Client: My target is the aspartate carbamoyltransferase regulatory chain, UniProt Q9YBD5: MEGEGLLVRKIRSGVVIDHIPPGRAFTMLKALGLLPPRGYRWRIAVVINAESSKLGRKDILKIEGYKPRQRDLEVLGIIAPGATFNVIEDYKVVEKVKLKLPEESQGVLRCPNPTCITRKEREKAVSKMVLVSQDPPAYRCVYCGTTVMGDEIHDLISP

My starting nanobody is: EVQLVESGGGVVQPGGSLRLSCAASGFHFSMFAMSWVRQAPGKGPEWVSSIWSNSGKTMYADSVKGRFTISRDNSKNTLYLQMNSLRPEDTALYYCAKDMYSWEKHDWSSQGTLVTVSS

Predicted starting complex, target first:
């Protein structure tokens, strides 16, 4: 592998998410609210289907200048548990977090049942979803008991 | 920036059929689940149907199951609702919505398309 260079230039500051399962980088951008055109304020590099010693193949996401919110780790952990979230300052990794499925989600992951009390704004009930399986990932609504699993969970992340 | 333009409504007799369309622009259509919501005169909004982005799986309200079919064409950024065996209680203003969001969070930016079923 001698002579293989960086796929994307290093960023001075922001975030780099590495070891993303192939096909999920744009799902992350959607969940962060950074899909174009809304994301055009950010310099974003996306690498699709790169080689990975850890996964065989991976996606990589670099967001220059992005200041992560606490909610972002929960959102990204739902989409790509096991991926590596890197905070970059002065071209160096200053913090590294392994993303994981949250044990519960309140207000972030919505209930899939359209008639659930948490889907009615008038009722003021905030969604609460609890993890019931790691593999495949599955969450259950504490209010109506409805379960969602796998990639369908990604459509339920609140913007 | 997000635009959703509904069409295909009209007046039909009970038992008739209509096909609604929703032209979407200003976002990556294929990345989002999509929904149909309706509002009958004097009533609150009612969720009708949703289609998932990833799996293409569909969901329907009990009142329309077996009669309505939701579909999407990502190459045309268009959402559809085929409505068969229409009943007077299906009379409503029909809206499409981005995501699986609550239909009670009404986005008044779109006009909707009116379906009237009368005998």
């Amino acid at each position: 592998m001698e002579g293989e260079g960086l796929l994307v230039r290093k960023i001075r500051s922001g975030v780099v998410i590495d070891h993303i399962p192939p096909g999920r980088a744009f799902t992350m951008l959607k969940a962060l609210g950074l899909l174009p055109p809304r994301g055009y304020r950010w310099r974003i590099a996306v690498v699709i289907n790169a080689e990975s010693s850890k996964l065989g193949r991976k996606d990589i996401l670099k967001i220059e200048g992005y200041k992560p919110r606490q909610r972002d780790l929960e959102v990204l952990g739902i989409i790509a548990p096991g991926a590596t979230f890197n905070v970059i300052e002065d071209y160096k990794v200053v913090e590294k977090v392994k993303l994981k499925l949250p044990e519960e989600s309140q207000g972030v992951l919505r209930c899939p049942n359209p008639t659930c009390i948490t889907r009615k704004e008038r009722e003021k009930a905030v969604s609460k979803m609890v993890l019931v399986s790691q593999d495949p990932p599955a969450y259950r609504c504490v209010y109506c008991g409805t379960t969602v699993m796998g990639d369908e969970i990604h459509d339920l992340i609140s913007p | 920036e997000v635009q959703l333009v509904e069409s295909g409504g009209g007046v039909v007799q009970p038992g008739g059929s209509l096909r609604l369309s929703c032209a979407a622009s200003g976002f990556h259509f294929s990345m989002f689940a999509m929904s149909w919501v309706r509002q009958a005169p004097g009533k609150g909004p009612e969720w009708v149907s949703s289609i998932w982005s990833n799996s293409g799986k569909t969901m329907y309200a009990d009142s329309v199951k077996g009669r309505f079919t939701i579909s999407r064409d990502n190459s045309k950024n268009t959402l559809y609702l085929q409505m068969n065996s229409l009943r007077p209680e299906d009379t409503a203003l029909y809206y499409c919505a981005k995501d699986m969001y609550s239909w009670e969070k009404h986005d008044w930016s779109s006009q909707g398309t009116l379906v009237t079923v009368s005998s």

How does it sit?

Consultant: Every structure and outcome here is a computed prediction, with no binding measured. Numbering runs sequentially along each chain, without an antibody scheme.

The binder's His28, Met31 and Phe32 meet the target around Phe26, Lys30 and Leu35. Its Trp52, Ser53, Ser55 and Lys57 face the target helix carrying Glu152 and Asp155. Its Trp47 and Met59 rest on target Pro114, while its third binding loop reaches target Arg110, Arg119 and Lys120. This design is our template, the running best on which each trial builds.

Client: Binder His28 touches target Leu35 and hydrogen-bonds to the Pro36 backbone. Would His28→Leu hurt the grip?

Consultant: No, predicted binding holds steady, and the template stays. Leucine keeps the Leu35 contact but loses the hydrogen bond, suggesting that bond is dispensable here.

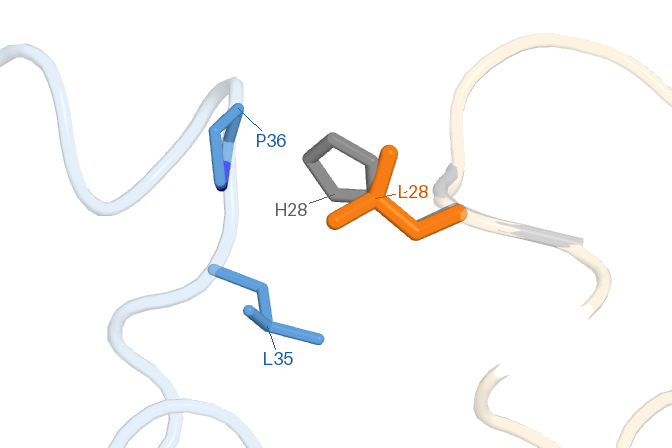
His28→Leu beside target Leu35 and Pro36, with the old side chain gray, the new one orange and target residues blue. The close-ups each come from a single predicted structure, whose polar contacts are dashed; only those that persist from model to model count as bonds in the text.

Client: Binder Glu104 lies against target Lys120. What's Glu104→Gln likely to do to binding?

Consultant: Likely diminish it greatly, so Glu104 stays. The model no longer places the binder reliably. Glutamine is similar in size but neutral, so the negative charge probably matters beside this basic target loop.

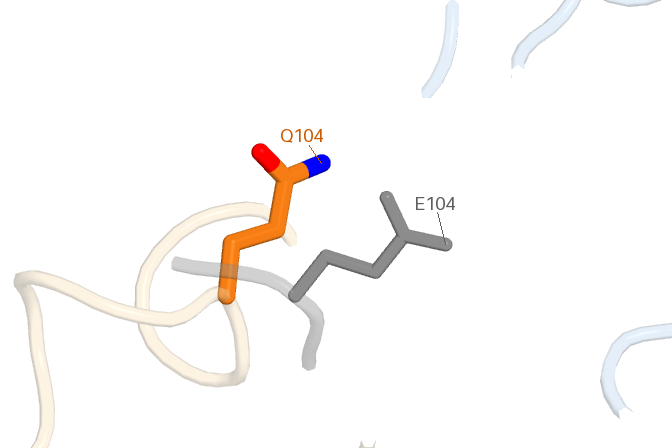
Glu104→Gln, with the old binder laid onto the new pose and no target residue close enough to draw.

Client: Back to binder His28, which contacts target Leu35 and Pro36. Briefly: His28→Trp and binding?

Consultant: Improves it in the prediction, and Trp28 enters the template. The Pro36 hydrogen bond goes, but the larger ring reaches target Phe26 as well as Leu35, plausibly burying more hydrophobic surface.

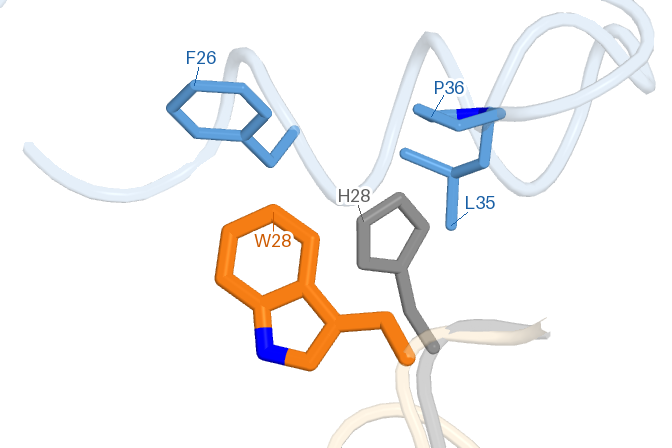
His28→Trp with target Phe26, Leu35 and Pro36.

Client: Binder Lys57 leans on target Glu152 and forms a salt bridge with it. Would Lys57→Tyr hurt the grip?

Consultant: Yes, predicted binding weakens sharply, so the template is unchanged. No dependable arrangement emerges. Tyrosine cannot supply the positive charge that this acidic spot appears to need.

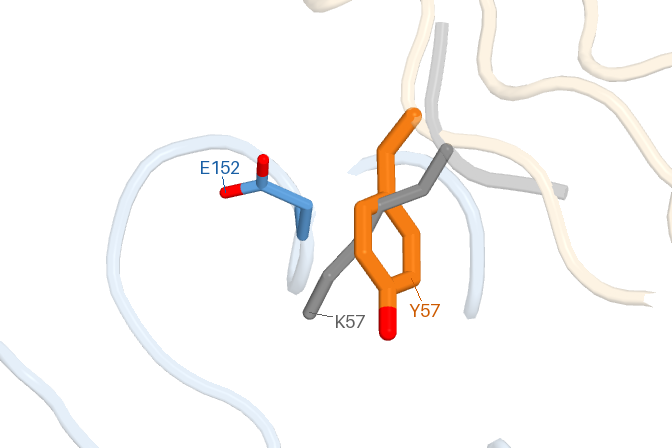
Lys57→Tyr with target Glu152.

Client: At that same bridge to target Glu152, what's Lys57→Arg likely to do?

Consultant: Likely enhance binding, and Arg57 is carried forward. The salt bridge persists, and binder Asn54 gains a hydrogen bond to the target's Asp151 backbone. Arginine's broader charged group may hold the bridge while letting neighbouring residues settle.

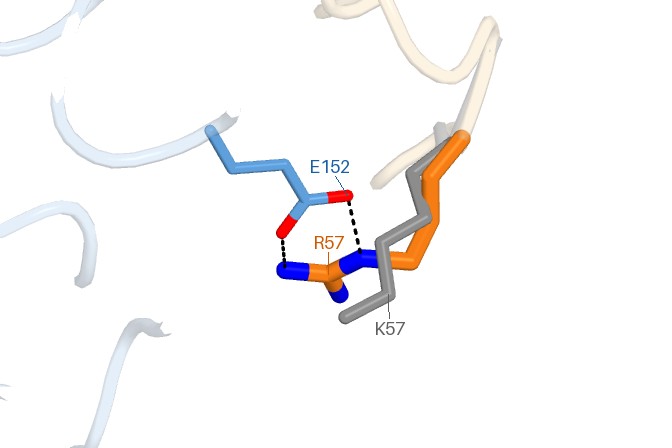
Lys57→Arg with target Glu152.

Client: Binder Met59 rests on target Pro114. Briefly: Met59→Ile and binding?

Consultant: No predicted effect, so Met59 stays. Isoleucine only grazes target Pro112 and Pro114, while binder Tyr101 gains contacts with target Arg110 and Leu156. Those changes may cancel, or position 59 may contribute little.

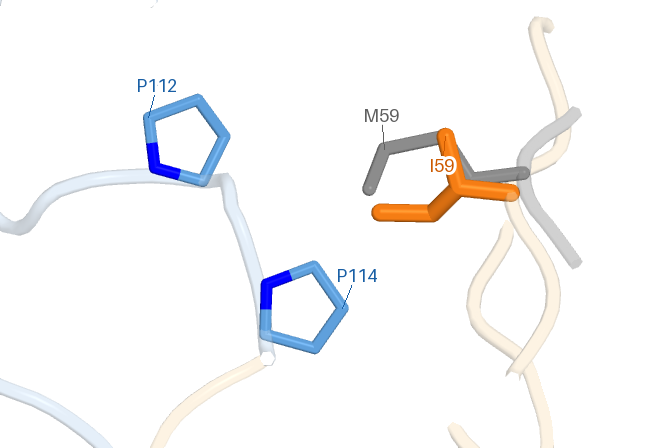
Met59→Ile with target Pro112 and Pro114.

Client: Binder Phe32 touches target Lys30 and Leu35, and binder Trp103 brushes target Pro114 and Arg119. Would Phe32→Trp with Trp103→Tyr hurt the grip?

Consultant: No, modelled binding stays level, and neither is kept. Trp32 retains only Lys30, while Tyr103 hydrogen-bonds to Arg119. Binder Glu104 also comes near target Glu121, a like charge, so gains and losses may balance.

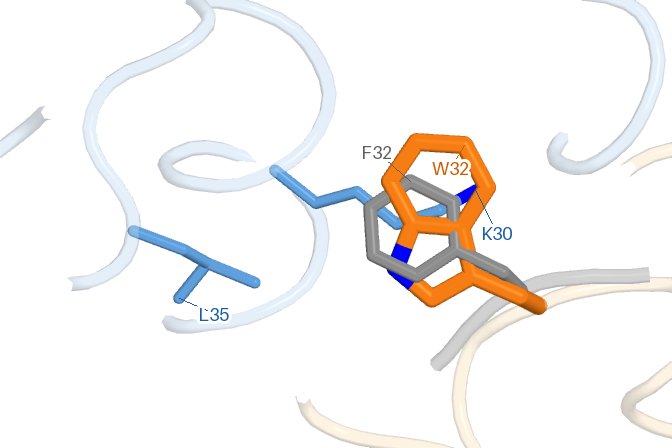
Phe32→Trp with target Lys30 and Leu35.

Client: Binder Ser55 touches and hydrogen-bonds to target Glu152. What's Ser55→Lys likely to do to binding?

Consultant: Likely nothing, and Ser55 remains. Lysine finds no lasting partner despite the nearby acids, and binder Asn54 lets go of target Asp151. These polar contacts seem expendable.

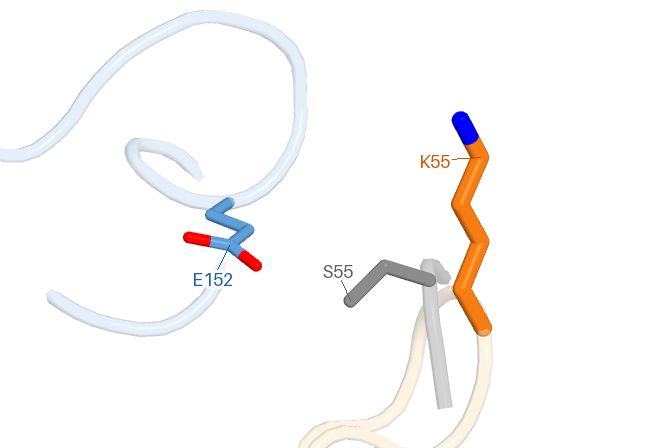
Ser55→Lys with target Glu152.

Client: Binder Phe32 meets target Lys30 and Leu35, and binder Met100 hydrogen-bonds through its backbone to target Arg119. Briefly: Phe32→Tyr plus Met100→Phe, and binding?

Consultant: The pair improves predicted binding, and both join the template. Tyr32 contacts only Lys30. Phe100 keeps the backbone bond and nestles against target Pro112, Asp155 and Leu156, while binder Tyr101 gains contacts with target Arg110 and Leu156. Filling that partly hydrophobic space is a plausible reason, though neither mutation is tested alone.

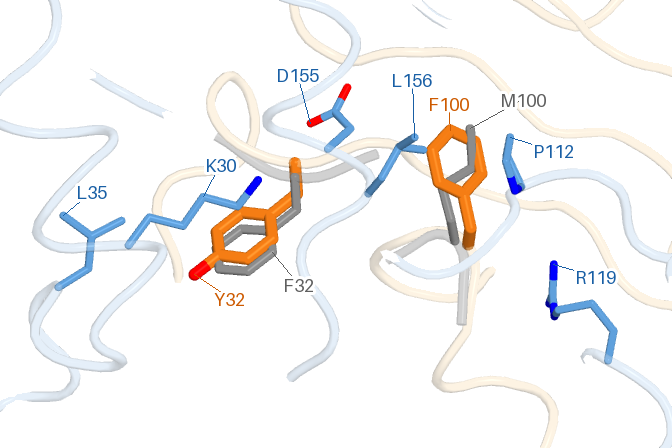
Met100→Phe and Phe32→Tyr with target Lys30, Leu35, Pro112, Arg119, Asp155 and Leu156.

Client: Binder Met31 touches target Phe26, Thr27, Lys30 and Leu35. Binder Tyr101 lies against target Arg110, Arg119 and Leu156, hydrogen-bonding to the Arg110 backbone. Would Met31→Asp with Tyr101→Asn hurt the grip?

Consultant: Yes, severely in the prediction, and neither is kept. The binder's placement becomes uncertain. Short polar side chains probably sacrifice packing at both patches, but the blame cannot be divided.

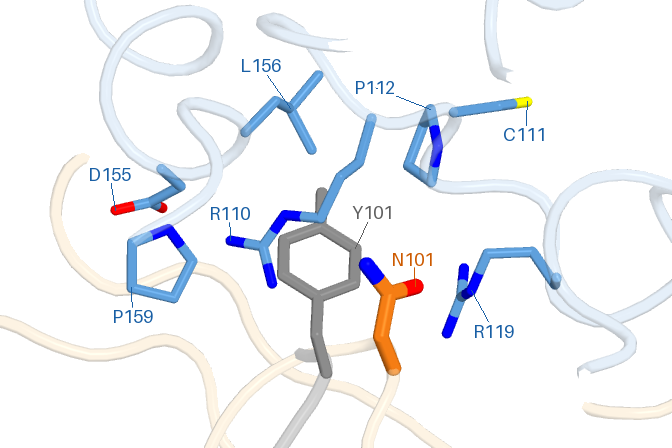
Tyr101→Asn with target residues including Arg110, Arg119 and Leu156.

Client: Binder Ser53 hydrogen-bonds to target Asp155 through side chain and backbone, and binder Ser55 bonds to target Glu152. What are Ser53→His and Ser55→Arg likely to do together?

Consultant: Likely nothing to binding, so both serines stay. His53 preserves both kinds of bond and touches target Asp151, while Arg55 finds no stable partner. Preserving the hold on Asp155 may be why the pair is tolerated.

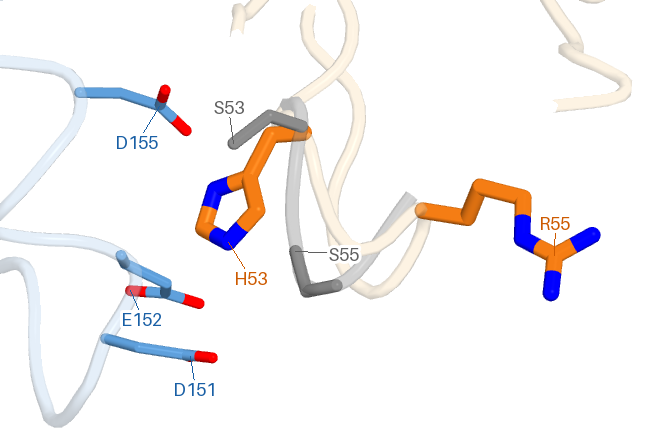
Ser53→His and Ser55→Arg with target Asp151, Glu152 and Asp155.

Client: Binder Met31 still touches target Phe26, Thr27, Lys30 and Leu35. Binder Trp52 contacts target Pro112, Glu152 and Asp155, bonding to the Glu152 backbone. Briefly: Met31→Glu plus Trp52→Tyr, and binding?

Consultant: They improve it in the model, and both enter the template. Glu31 hydrogen-bonds to Thr27 and retains a backbone bond to Lys30. Tyr52 lies against target Val148, Glu152 and Asp155. Binder Trp28 also gains packing and a hydrogen bond at target Pro36. The new contacts may outweigh those lost, though neither mutation can claim the credit alone.

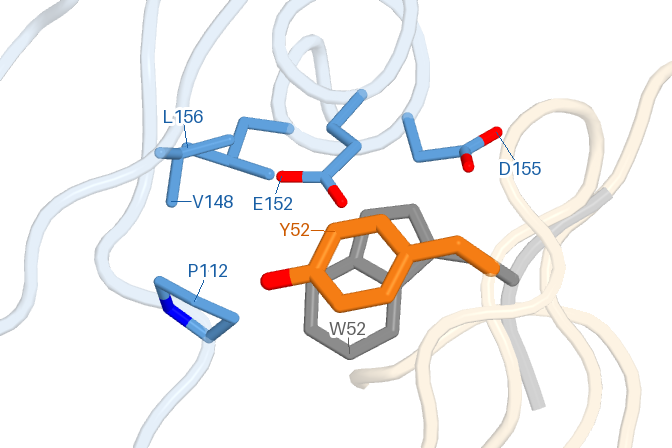
Trp52→Tyr with target Pro112, Val148, Glu152, Asp155 and Leu156.

Client: Binder Tyr52 has those contacts, and binder Arg57 bridges to target Glu152 and bonds to the Thr147 backbone. Would Tyr52→Trp with Arg57→Glu hurt the grip?

Consultant: Yes, computed binding falls steeply, and the template stands. There is no trustworthy docking. Since earlier templates accommodate Trp52, I suspect repulsion between binder Glu57 and target Glu152, although this trial does not isolate it.

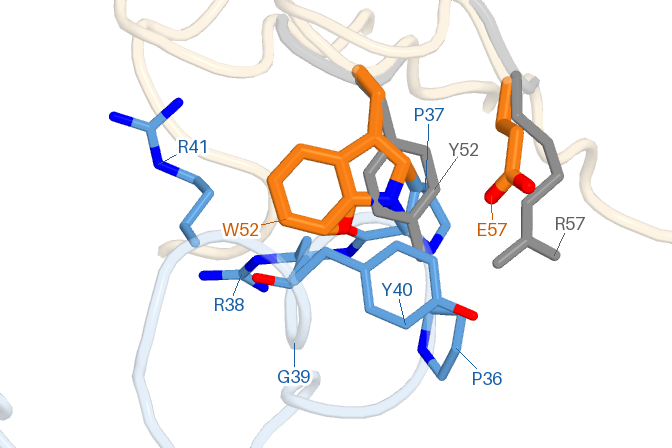
Tyr52→Trp and Arg57→Glu, with the old binder laid onto the new pose and target Pro36 through Arg41 drawn.

Client: Binder Ser53 still hydrogen-bonds to target Asp155. What's Ser53→Lys likely to do to binding?

Consultant: Likely diminish it greatly, so Ser53 stays. Lysine forms a salt bridge with Asp155, but the original hydrogen bonds disappear, and binder Trp28 loses target Phe26, Leu35 and its bond to Pro36. Accommodating the long side chain may shift the whole binder.

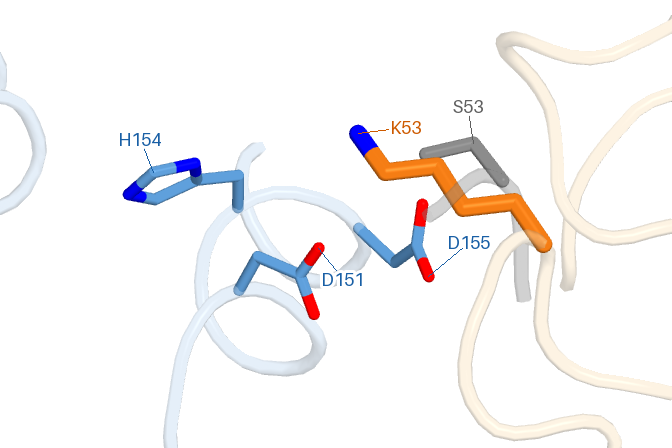
Ser53→Lys with target Asp151, His154 and Asp155.

Client: Binder Tyr32 touches target Lys30, while binder Tyr101 lies against target Arg110 and Arg119 and bonds to the Arg110 backbone. Briefly: Tyr32→Trp plus Tyr101→Asp, and binding?

Consultant: They impair predicted binding badly, and neither is kept. Trp32 still touches Lys30, and Asp101 forms salt bridges with both arginines but loses the backbone bond. Binder Trp28 and Arg57 lose their bonds to the target backbone too. Given the earlier tolerance of Trp32, the likelier cause is that charge cannot replace Tyr101's ring and reach.

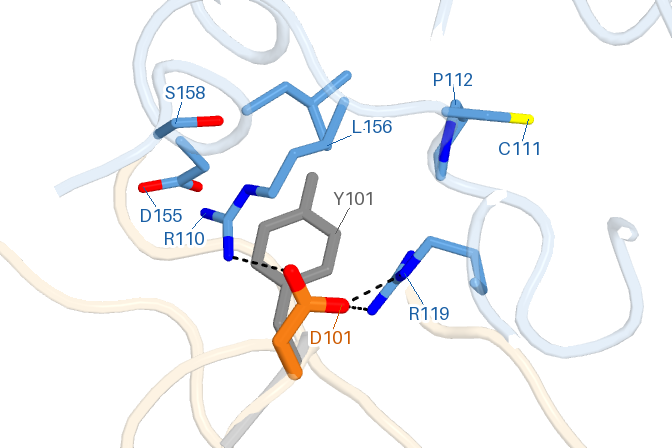
Tyr101→Asp with target residues including Arg110, Pro112 and Arg119.

Client: Binder Glu31 hydrogen-bonds to target Thr27 and, through its backbone, to Lys30. Would Glu31→Asn hurt the grip?

Consultant: Yes, a large loss is predicted, so Glu31 stays. Asparagine keeps only the backbone bond, and binder Trp28 loses target Phe26, Leu35 and its Pro36 bond. Both methionine and glutamate serve here, so length may matter more than charge.

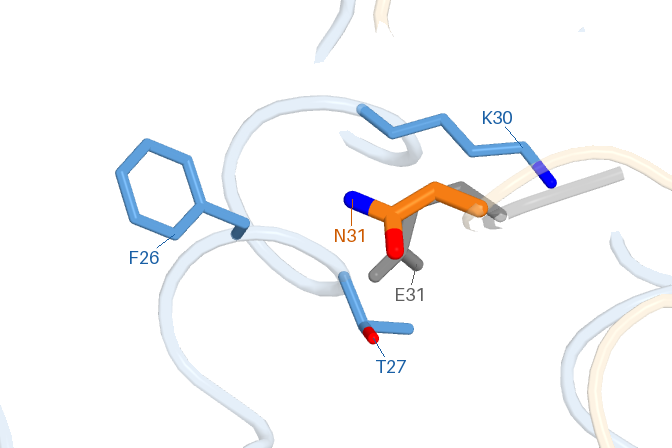
Glu31→Asn with target Phe26, Thr27 and Lys30.

Client: Binder Tyr32 touches target Lys30, and binder Asn54 touches target Asp151 and bonds to its backbone. What are Tyr32→Glu and Asn54→His likely to do?

Consultant: Likely nothing to binding, so the template stays. Glu32 adds a salt bridge with Lys30, and His54 touches Asp151 without the hydrogen bond. Binder Glu104 loses a salt bridge with target Arg110, and binder Arg57 its bond to target Thr147, perhaps offsetting the gain.

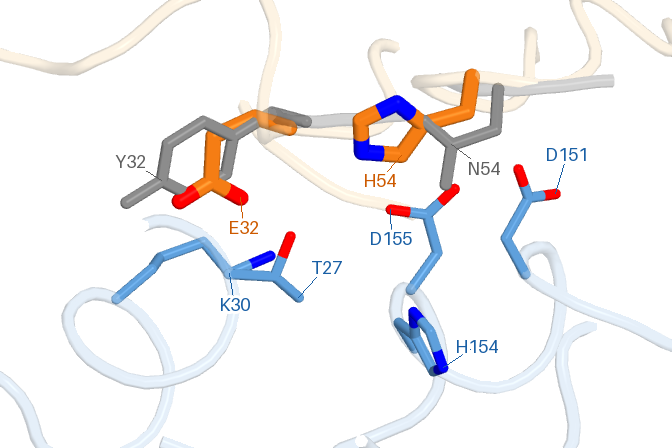
Asn54→His and Tyr32→Glu with target Thr27, Lys30, Asp151, His154 and Asp155.

Client: Which design ranks best overall?

Consultant: The template carrying His28→Trp, Met31→Glu, Phe32→Tyr, Trp52→Tyr, Lys57→Arg and Met100→Phe. It is predicted to bind far better than the start, with a confidently modelled interface. Its sequence is: EVQLVESGGGVVQPGGSLRLSCAASGFWFSEYAMSWVRQAPGKGPEWVSSIYSNSGRTMYADSVKGRFTISRDNSKNTLYLQMNSLRPEDTALYYCAKDFYSWEKHDWSSQGTLVTVSS

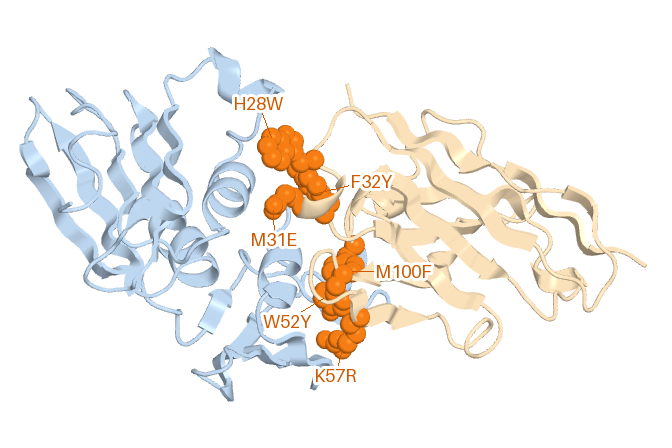
The whole final complex, with the target pale blue, the binder pale orange and side chains that differ from the start as orange spheres.

Client: What does this target want from a binder?

Consultant: Around target Phe26, Leu35 and Pro36, the predictions favor a large aromatic at binder position 28, supported by a side chain at 31 long enough to reach target Thr27.

Along the target's acidic helix, they favor a positive charge at binder 57, preferably arginine, to pair with Glu152. Alongside it go an aromatic at 52 and a residue at 53, such as serine, that preserves the hydrogen bonds to target Asp155.

At the target loop bearing Arg110, Pro112 and Arg119, they favor aromatics at binder 100 and 101, on evidence from paired mutations, and a negative charge at 104. Binder positions 32, 54, 55, 59 and 103 appear more forgiving.

They disfavor neutralizing 104, removing the positive charge at 57, placing lysine at 53, and shortening 31 or 101. An added salt bridge is no guarantee of better predicted binding when packing and hydrogen bonds are lost elsewhere.